Side-chain swaps in a nanobody against a PilZ domain protein

The target is a bacterial protein containing a type IV pilus assembly PilZ domain.

Target sequence: MDEKRGSVRWNIILPIRYMGFAKHNEGYARTKDLSTTGACVETVEKHEPGDKLNVMFEFPDVEGTVCVESEVIWQKHSQGFQEEYNYLTGLAFRRIRDCHKQCILDYVIDHHPQQLRERWWQGV

Starting nanobody, numbered sequentially like the target: EVQLQASGGGFVQPGGSLRLSCAASGSRSLVIAIGWFRQAPGKEREFVSAILARGPDLSYYADSVKGRFTISRDNSKNTVYLQMNSLRAEDTATYYCAPEHADSPPGDYDYWGQGTQVTVSS

Modelled complex:
Amino acid sequence: MDEKRGSVRWNIILPIRYMGFAKHNEGYARTKDLSTTGACVETVEKHEPGDKLNVMFEFPDVEGTVCVESEVIWQKHSQGFQEEYNYLTGLAFRRIRDCHKQCILDYVIDHHPQQLRERWWQGV
Amino acid sequence: EVQLQASGGGFVQPGGSLRLSCAASGSRSLVIAIGWFRQAPGKEREFVSAILARGPDLSYYADSVKGRFTISRDNSKNTVYLQMNSLRAEDTATYYCAPEHADSPPGDYDYWGQGTQVTVSS
């Protein structure tokens, strides 16, 4: 099950919190990549495609929490080095305001501008 | 939605100079960068140069134009410029400017416009 292609993605590691409707869906994760329309995150707990999660960002330059309604598109078992994060989880942002998308872009511009260059022309 | 208009092309002799302009109108929300591309008849469109739309003054150039072309921006005029010096016959092409949107797939430009023609000939 492929994540929807629609946005520039950046290799950004950012701690996040999430909250869902299922009884054990509250938790902590961190991104492996991030765009204005989705993220790949490392999670401790297993999730199923179709699960809905509210993702909460704490950007250093933004006062308050940026909250985004998301949906799990895919998940797979991680083969990584870190025992706490056993799963890679693909998220699509289903409700995100343009001002919150701008918060994501501003974070990349201010903290990881080199990643903007690495993405610009790969599709040309 | 941002709209970009390229202008400033013309006929010039080898070794000459031209300055292209890319004027922006509409909303620049979520625009990452403005890029210049060119296409000669019968060839694939190729990257020329790009500059971040805001934030740090960071610019990039294709190897074929480094040292000869300079990209700049004037945000008070919502305009990006491409100063082309030491022009060569192989620089002859239609030049286009295009935005990189955070929400769009990389390289997925819906409309390139008419562009502006640069012709370098003796």

Every structure and every change in binding described here is a prediction, not a measurement.

The first round sets R54->L + G107->S against the starting design, and the predicted advantage goes to the starting design. In the binder's CDR2, R54 forms a salt bridge with target D106 and rests against target I109. Leucine has no charge to offer and only grazes I109. Position 107, in CDR3, makes marginal contact as either glycine or serine. Losing the polar side chain at 54 is a plausible cause, though the two swaps cannot be separated.

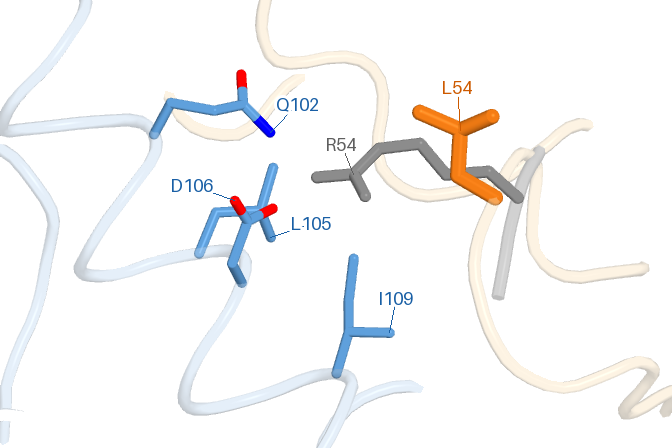
R54->L beside target Q102, L105, D106 and I109, with the old side chain in gray, the new one in orange and target residues in blue. Only one of the repeated predictions is pictured each time, with dashes for its possible hydrogen bonds; some don't hold up in repeat predictions, and the text doesn't count them.

After P105->S, predicted binding remains comparable, and the starting design stays. The CDR3 proline lies against target G6, whereas serine finds no lasting partner, which suggests that this small contact contributes little.

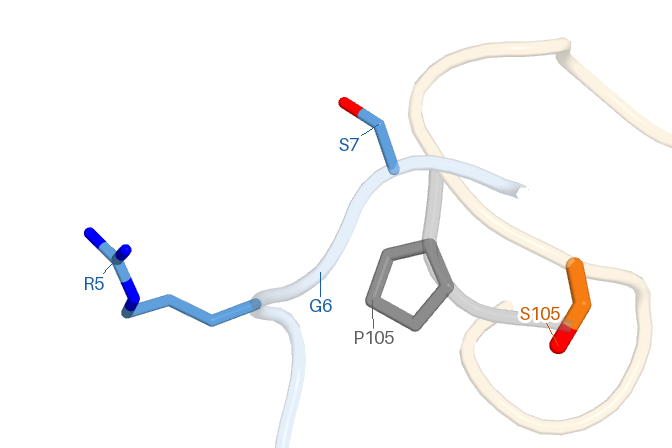
P105->S near target R5, G6 and S7.

The V31->A + L52->Y variant is predicted to perform far worse than the best design so far. V31 in CDR1 only brushes target L105, but L52 in CDR2 nestles against target L116 and W120. The variant cannot be placed reliably on the target, so its contacts are unknown. Tyrosine may be too bulky for this hydrophobic spot, or the loss of valine may unsettle CDR1.

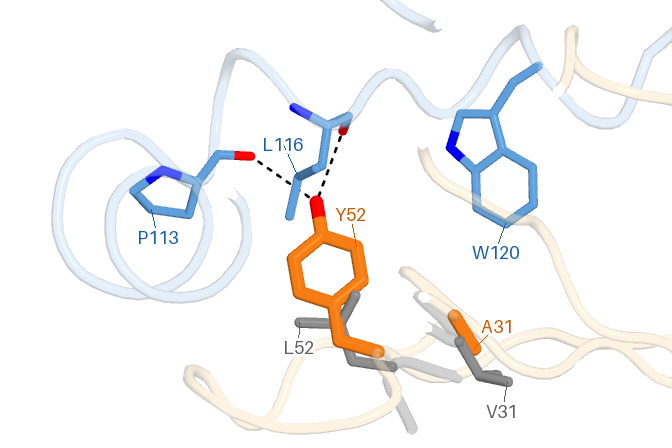
V31->A + L52->Y with target P113, L116 and W120.

S29->V versus the best design so far is a tie in predicted binding, and the swap is not kept. The CDR1 serine skims target Q102, while valine settles against target D98. Elsewhere, binder Y60 shifts from target W120 to W121, and binder D103 loses its packing with target K101. The gains and losses may simply cancel.

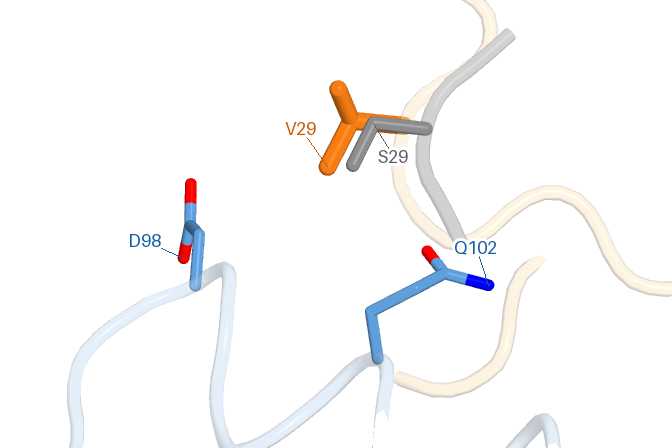
S29->V beside target D98 and Q102.

With L52->V + R54->L, modelled binding deteriorates. In CDR2, the shorter valine keeps target L116 but no longer reaches W120, and leucine at 54 again gives up the salt bridge to target D106. Both rounds containing R54->L have lost ground, which casts suspicion on that swap, although neither tests it alone.

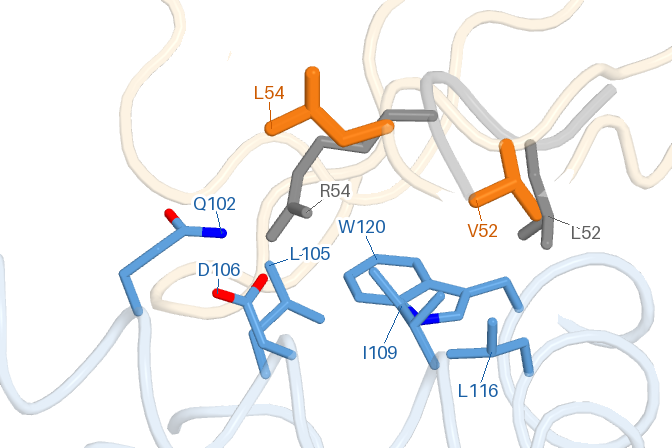
L52->V + R54->L among target Q102, L105, D106, I109, L116 and W120.

Against the target, the L30->F + S104->N variant is expected to perform far worse than the best design so far. L30 in CDR1 fits against target K101 and Q102, on a helix, and its backbone hydrogen-bonds to Q102. S104 in CDR3 has only glancing contact with target G6, S7 and V8. No dependable complex emerges for the variant. A rigid aromatic ring may fit the helix poorly, but the asparagine could share the blame.

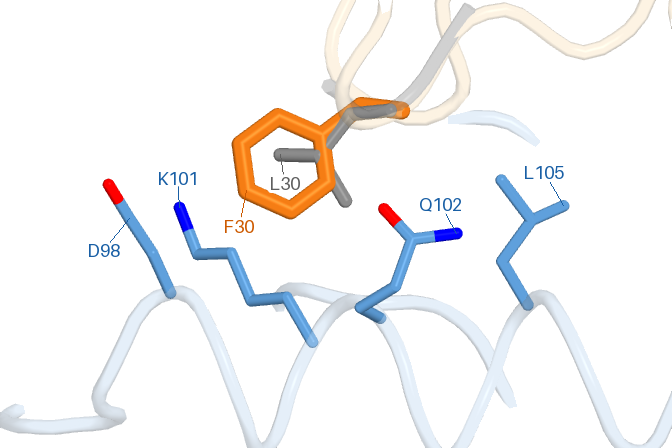
L30->F with target D98, K101, Q102 and L105.

Between D103->R + Y109->A and the best design so far, the computed advantage lies with the latter. D103 in CDR3 hydrogen-bonds to target S7 and T36 and forms a salt bridge with target K101. Arginine reverses the charge and keeps none of these bonds, as might be expected beside a lysine. Alanine at binder position 109 also drops the tyrosine's faint contacts with target W120, W121 and V124, so the charge reversal may not be the whole cause.

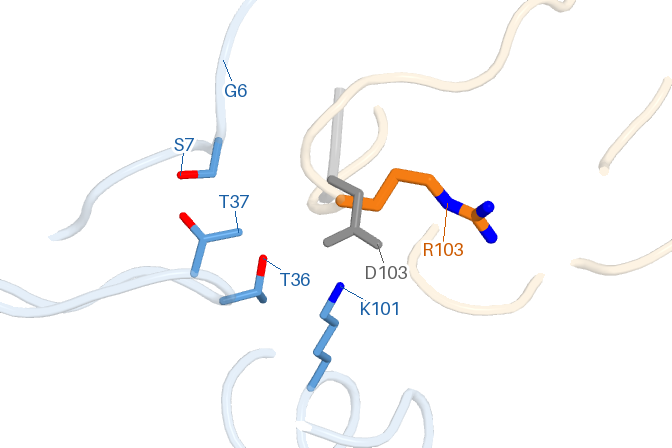
D103->R near target G6, S7, T36, T37 and K101.

Predicted binding after I51->L remains comparable, and isoleucine is retained. This CDR2 residue only just reaches target W120, and leucine makes no consistent contact. Binder Y60 also loses its contact with W120, apparently at little cost.

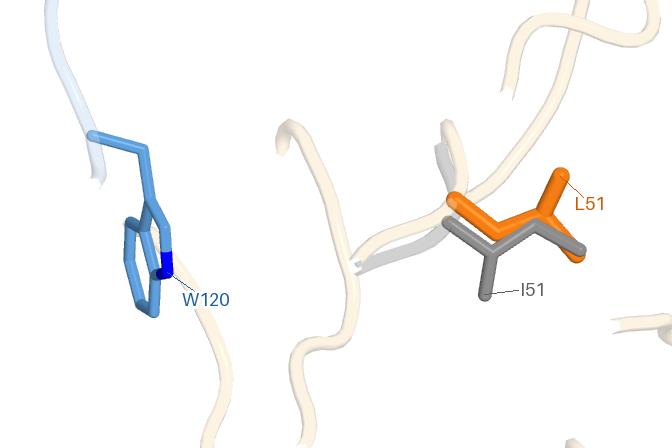
I51->L beside target W120.

The D103->L variant performs far worse in the predictions than the best design so far, and it yields no trustworthy binding mode. Leucine branches much as aspartate does, but its side chain can neither hydrogen-bond to target T36 nor pair with target K101. Because this swap comes alone, it points to the polar contacts of position 103 as an anchor for CDR3.

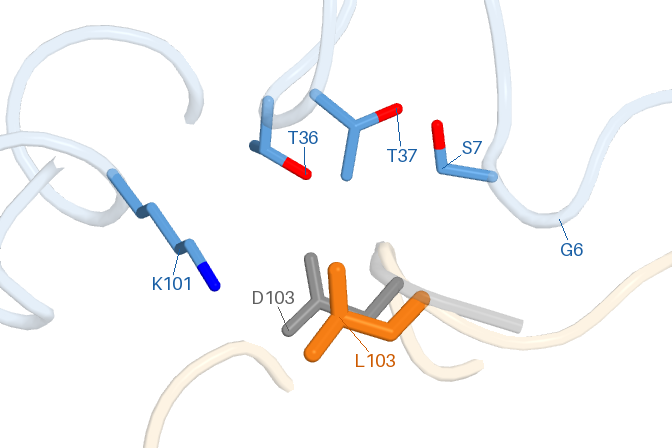
D103->L with target G6, S7, T36, T37 and K101.

A102->Y versus the best design so far leaves the variant at a large predicted disadvantage. This CDR3 alanine works through its backbone, which hydrogen-bonds to the backbone of target V8 and to target T36. Such bonds demand a close approach. The variant's placement is too uncertain to inspect, but a tyrosine ring probably has no room here.

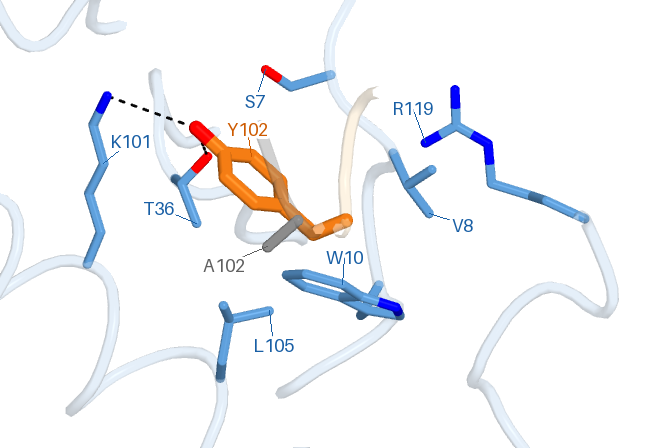
A102->Y among target S7, V8, W10, T36, K101, L105 and R119.

After L30->S, computed binding deteriorates sharply, and the nanobody has no well-defined position on the target. Serine is too small and polar to reproduce leucine's fit against target K101 and Q102. The backbone could in principle still bond to Q102, so the side chain itself seems to matter. Together with the phenylalanine round, this suggests a preference for a medium-sized aliphatic residue.

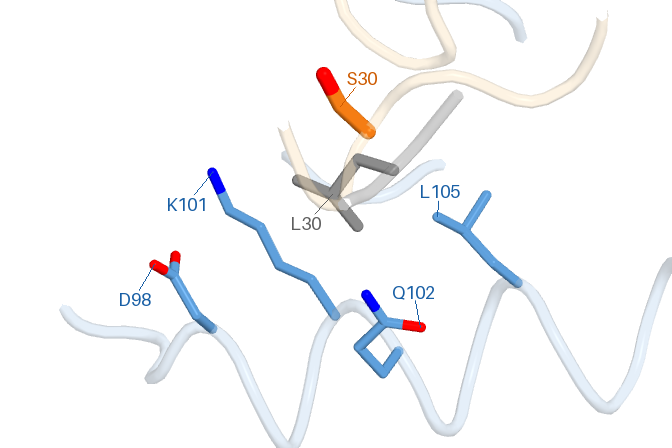
L30->S beside target D98, K101, Q102 and L105.

The A33->M variant is predicted to perform better than the best design so far, which until now is still the starting sequence. Both CDR1 side chains contact target W120, but methionine offers the ring a longer, flexible, nonpolar surface. The surroundings adjust: binder P106 meets W120, binder A50 and Y60 leave it, and Y60 moves to target W121. Binder G107 also gains a backbone hydrogen bond with target G123. The benefit may come from this repacking as a whole, and M33 is carried forward.

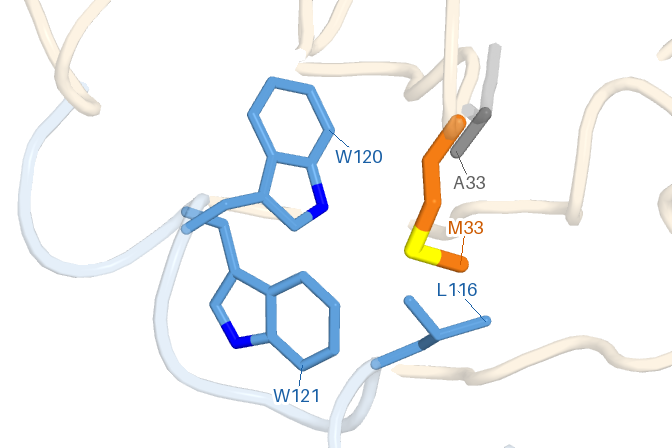
A33->M with target L116, W120 and W121.

R54->H + G107->A versus the best design so far is a predicted tie, and neither swap is kept. In the M33 design, binder R54 hydrogen-bonds to target Q102 as well as engaging D106 and I109. Histidine keeps only the Q102 bond, and alanine at 107 loses the backbone bond to target G123. Neither that backbone bond nor the D106 salt bridge appears essential here, and a polar side chain at 54 may suffice.

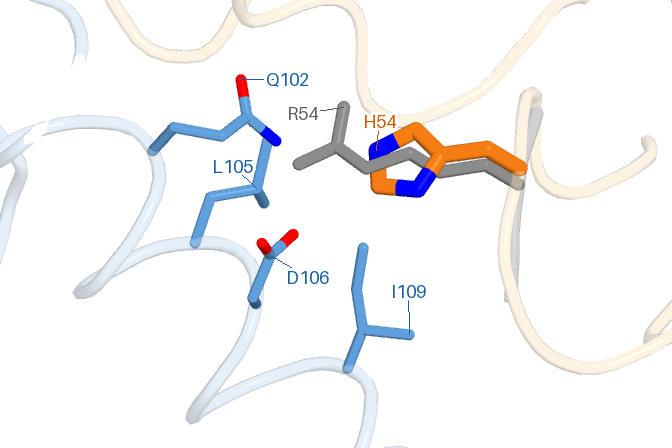
R54->H near target Q102, L105, D106 and I109.

With E100->S + D103->E, predicted binding improves. At 103, the longer glutamate preserves the hydrogen bond to target T36 and the salt bridge to K101, gives up the bond to S7, and adds packing against T36 and T37. Serine at 100, also in CDR3, keeps target W120 but releases V8. Meanwhile binder I32 gains contact with target L116, binder M33 moves from target W120 to W121, and contacts with target G123 and V124 are lost. Either swap could account for the gain, and both are carried forward.

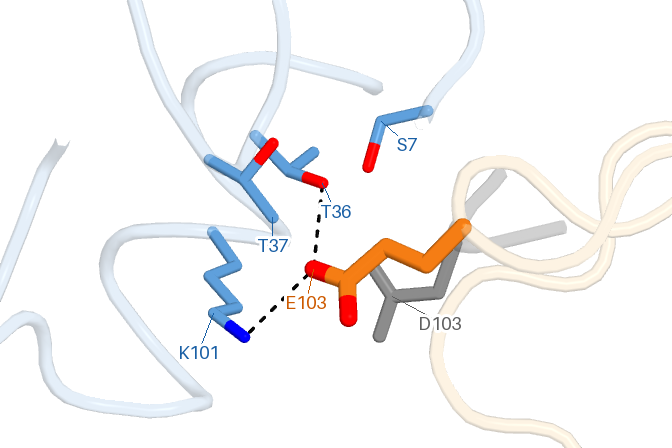
D103->E beside target S7, T36, T37 and K101.

Against the target, the S29->L variant is predicted to outperform the best design so far, and the swap is kept. Where the CDR1 serine hardly reaches target Q102, leucine lies against target D98, with no other contacts changing. Valine reached the same residue without benefit. Leucine's greater length may give a better fit, but the two swaps were made in different backgrounds, and the contacts alone do not explain the difference.

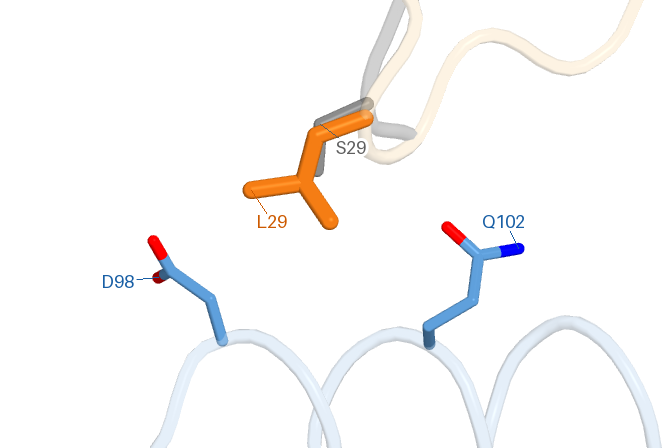
S29->L with target D98 and Q102.

The best design overall carries S29->L + A33->M + E100->S + D103->E. It is predicted to bind far better than the starting design, and its interface is modelled with confidence.

Final sequence: EVQLQASGGGFVQPGGSLRLSCAASGSRLLVIMIGWFRQAPGKEREFVSAILARGPDLSYYADSVKGRFTISRDNSKNTVYLQMNSLRAEDTATYYCAPSHAESPPGDYDYWGQGTQVTVSS

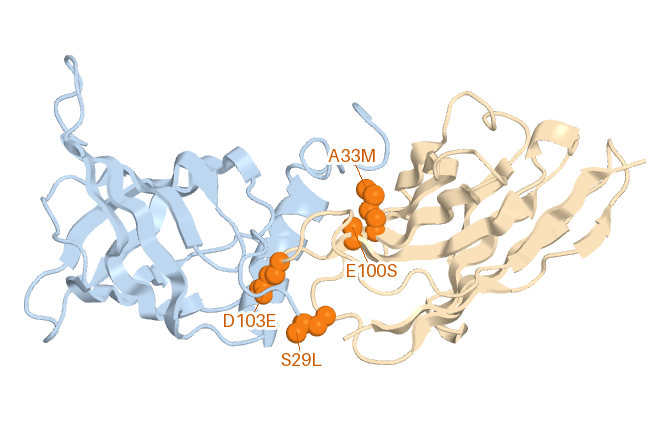
The whole final complex, with the target in pale blue, the binder in pale orange and the side chains that differ from the start as orange spheres.

The predictions favor a binder whose CDR3 stays close to the target, with a small residue at 102 whose backbone pairs with target V8 and an acidic residue at 103 to engage target T36 and K101. Glutamate at 103, accompanied by serine at 100, does best among the combinations tried. In CDR1, they favor leucines at 29 and 30 along the target helix bearing D98, K101 and Q102, and methionine at 33 beside target W120 and W121. In CDR2, where the evidence comes from paired swaps, they lean toward leucine at 52 and a hydrogen-bonding side chain, arginine or histidine, at 54. Binder positions 51 and 105 tolerate the swaps tried.

The predictions most clearly disfavor a bulky ring at binder position 102, a hydrophobic residue at 103 and a small polar one at 30. With less certainty, they also argue against a positive charge at 103, aromatic rings at 30 or 52, and leucine at 54.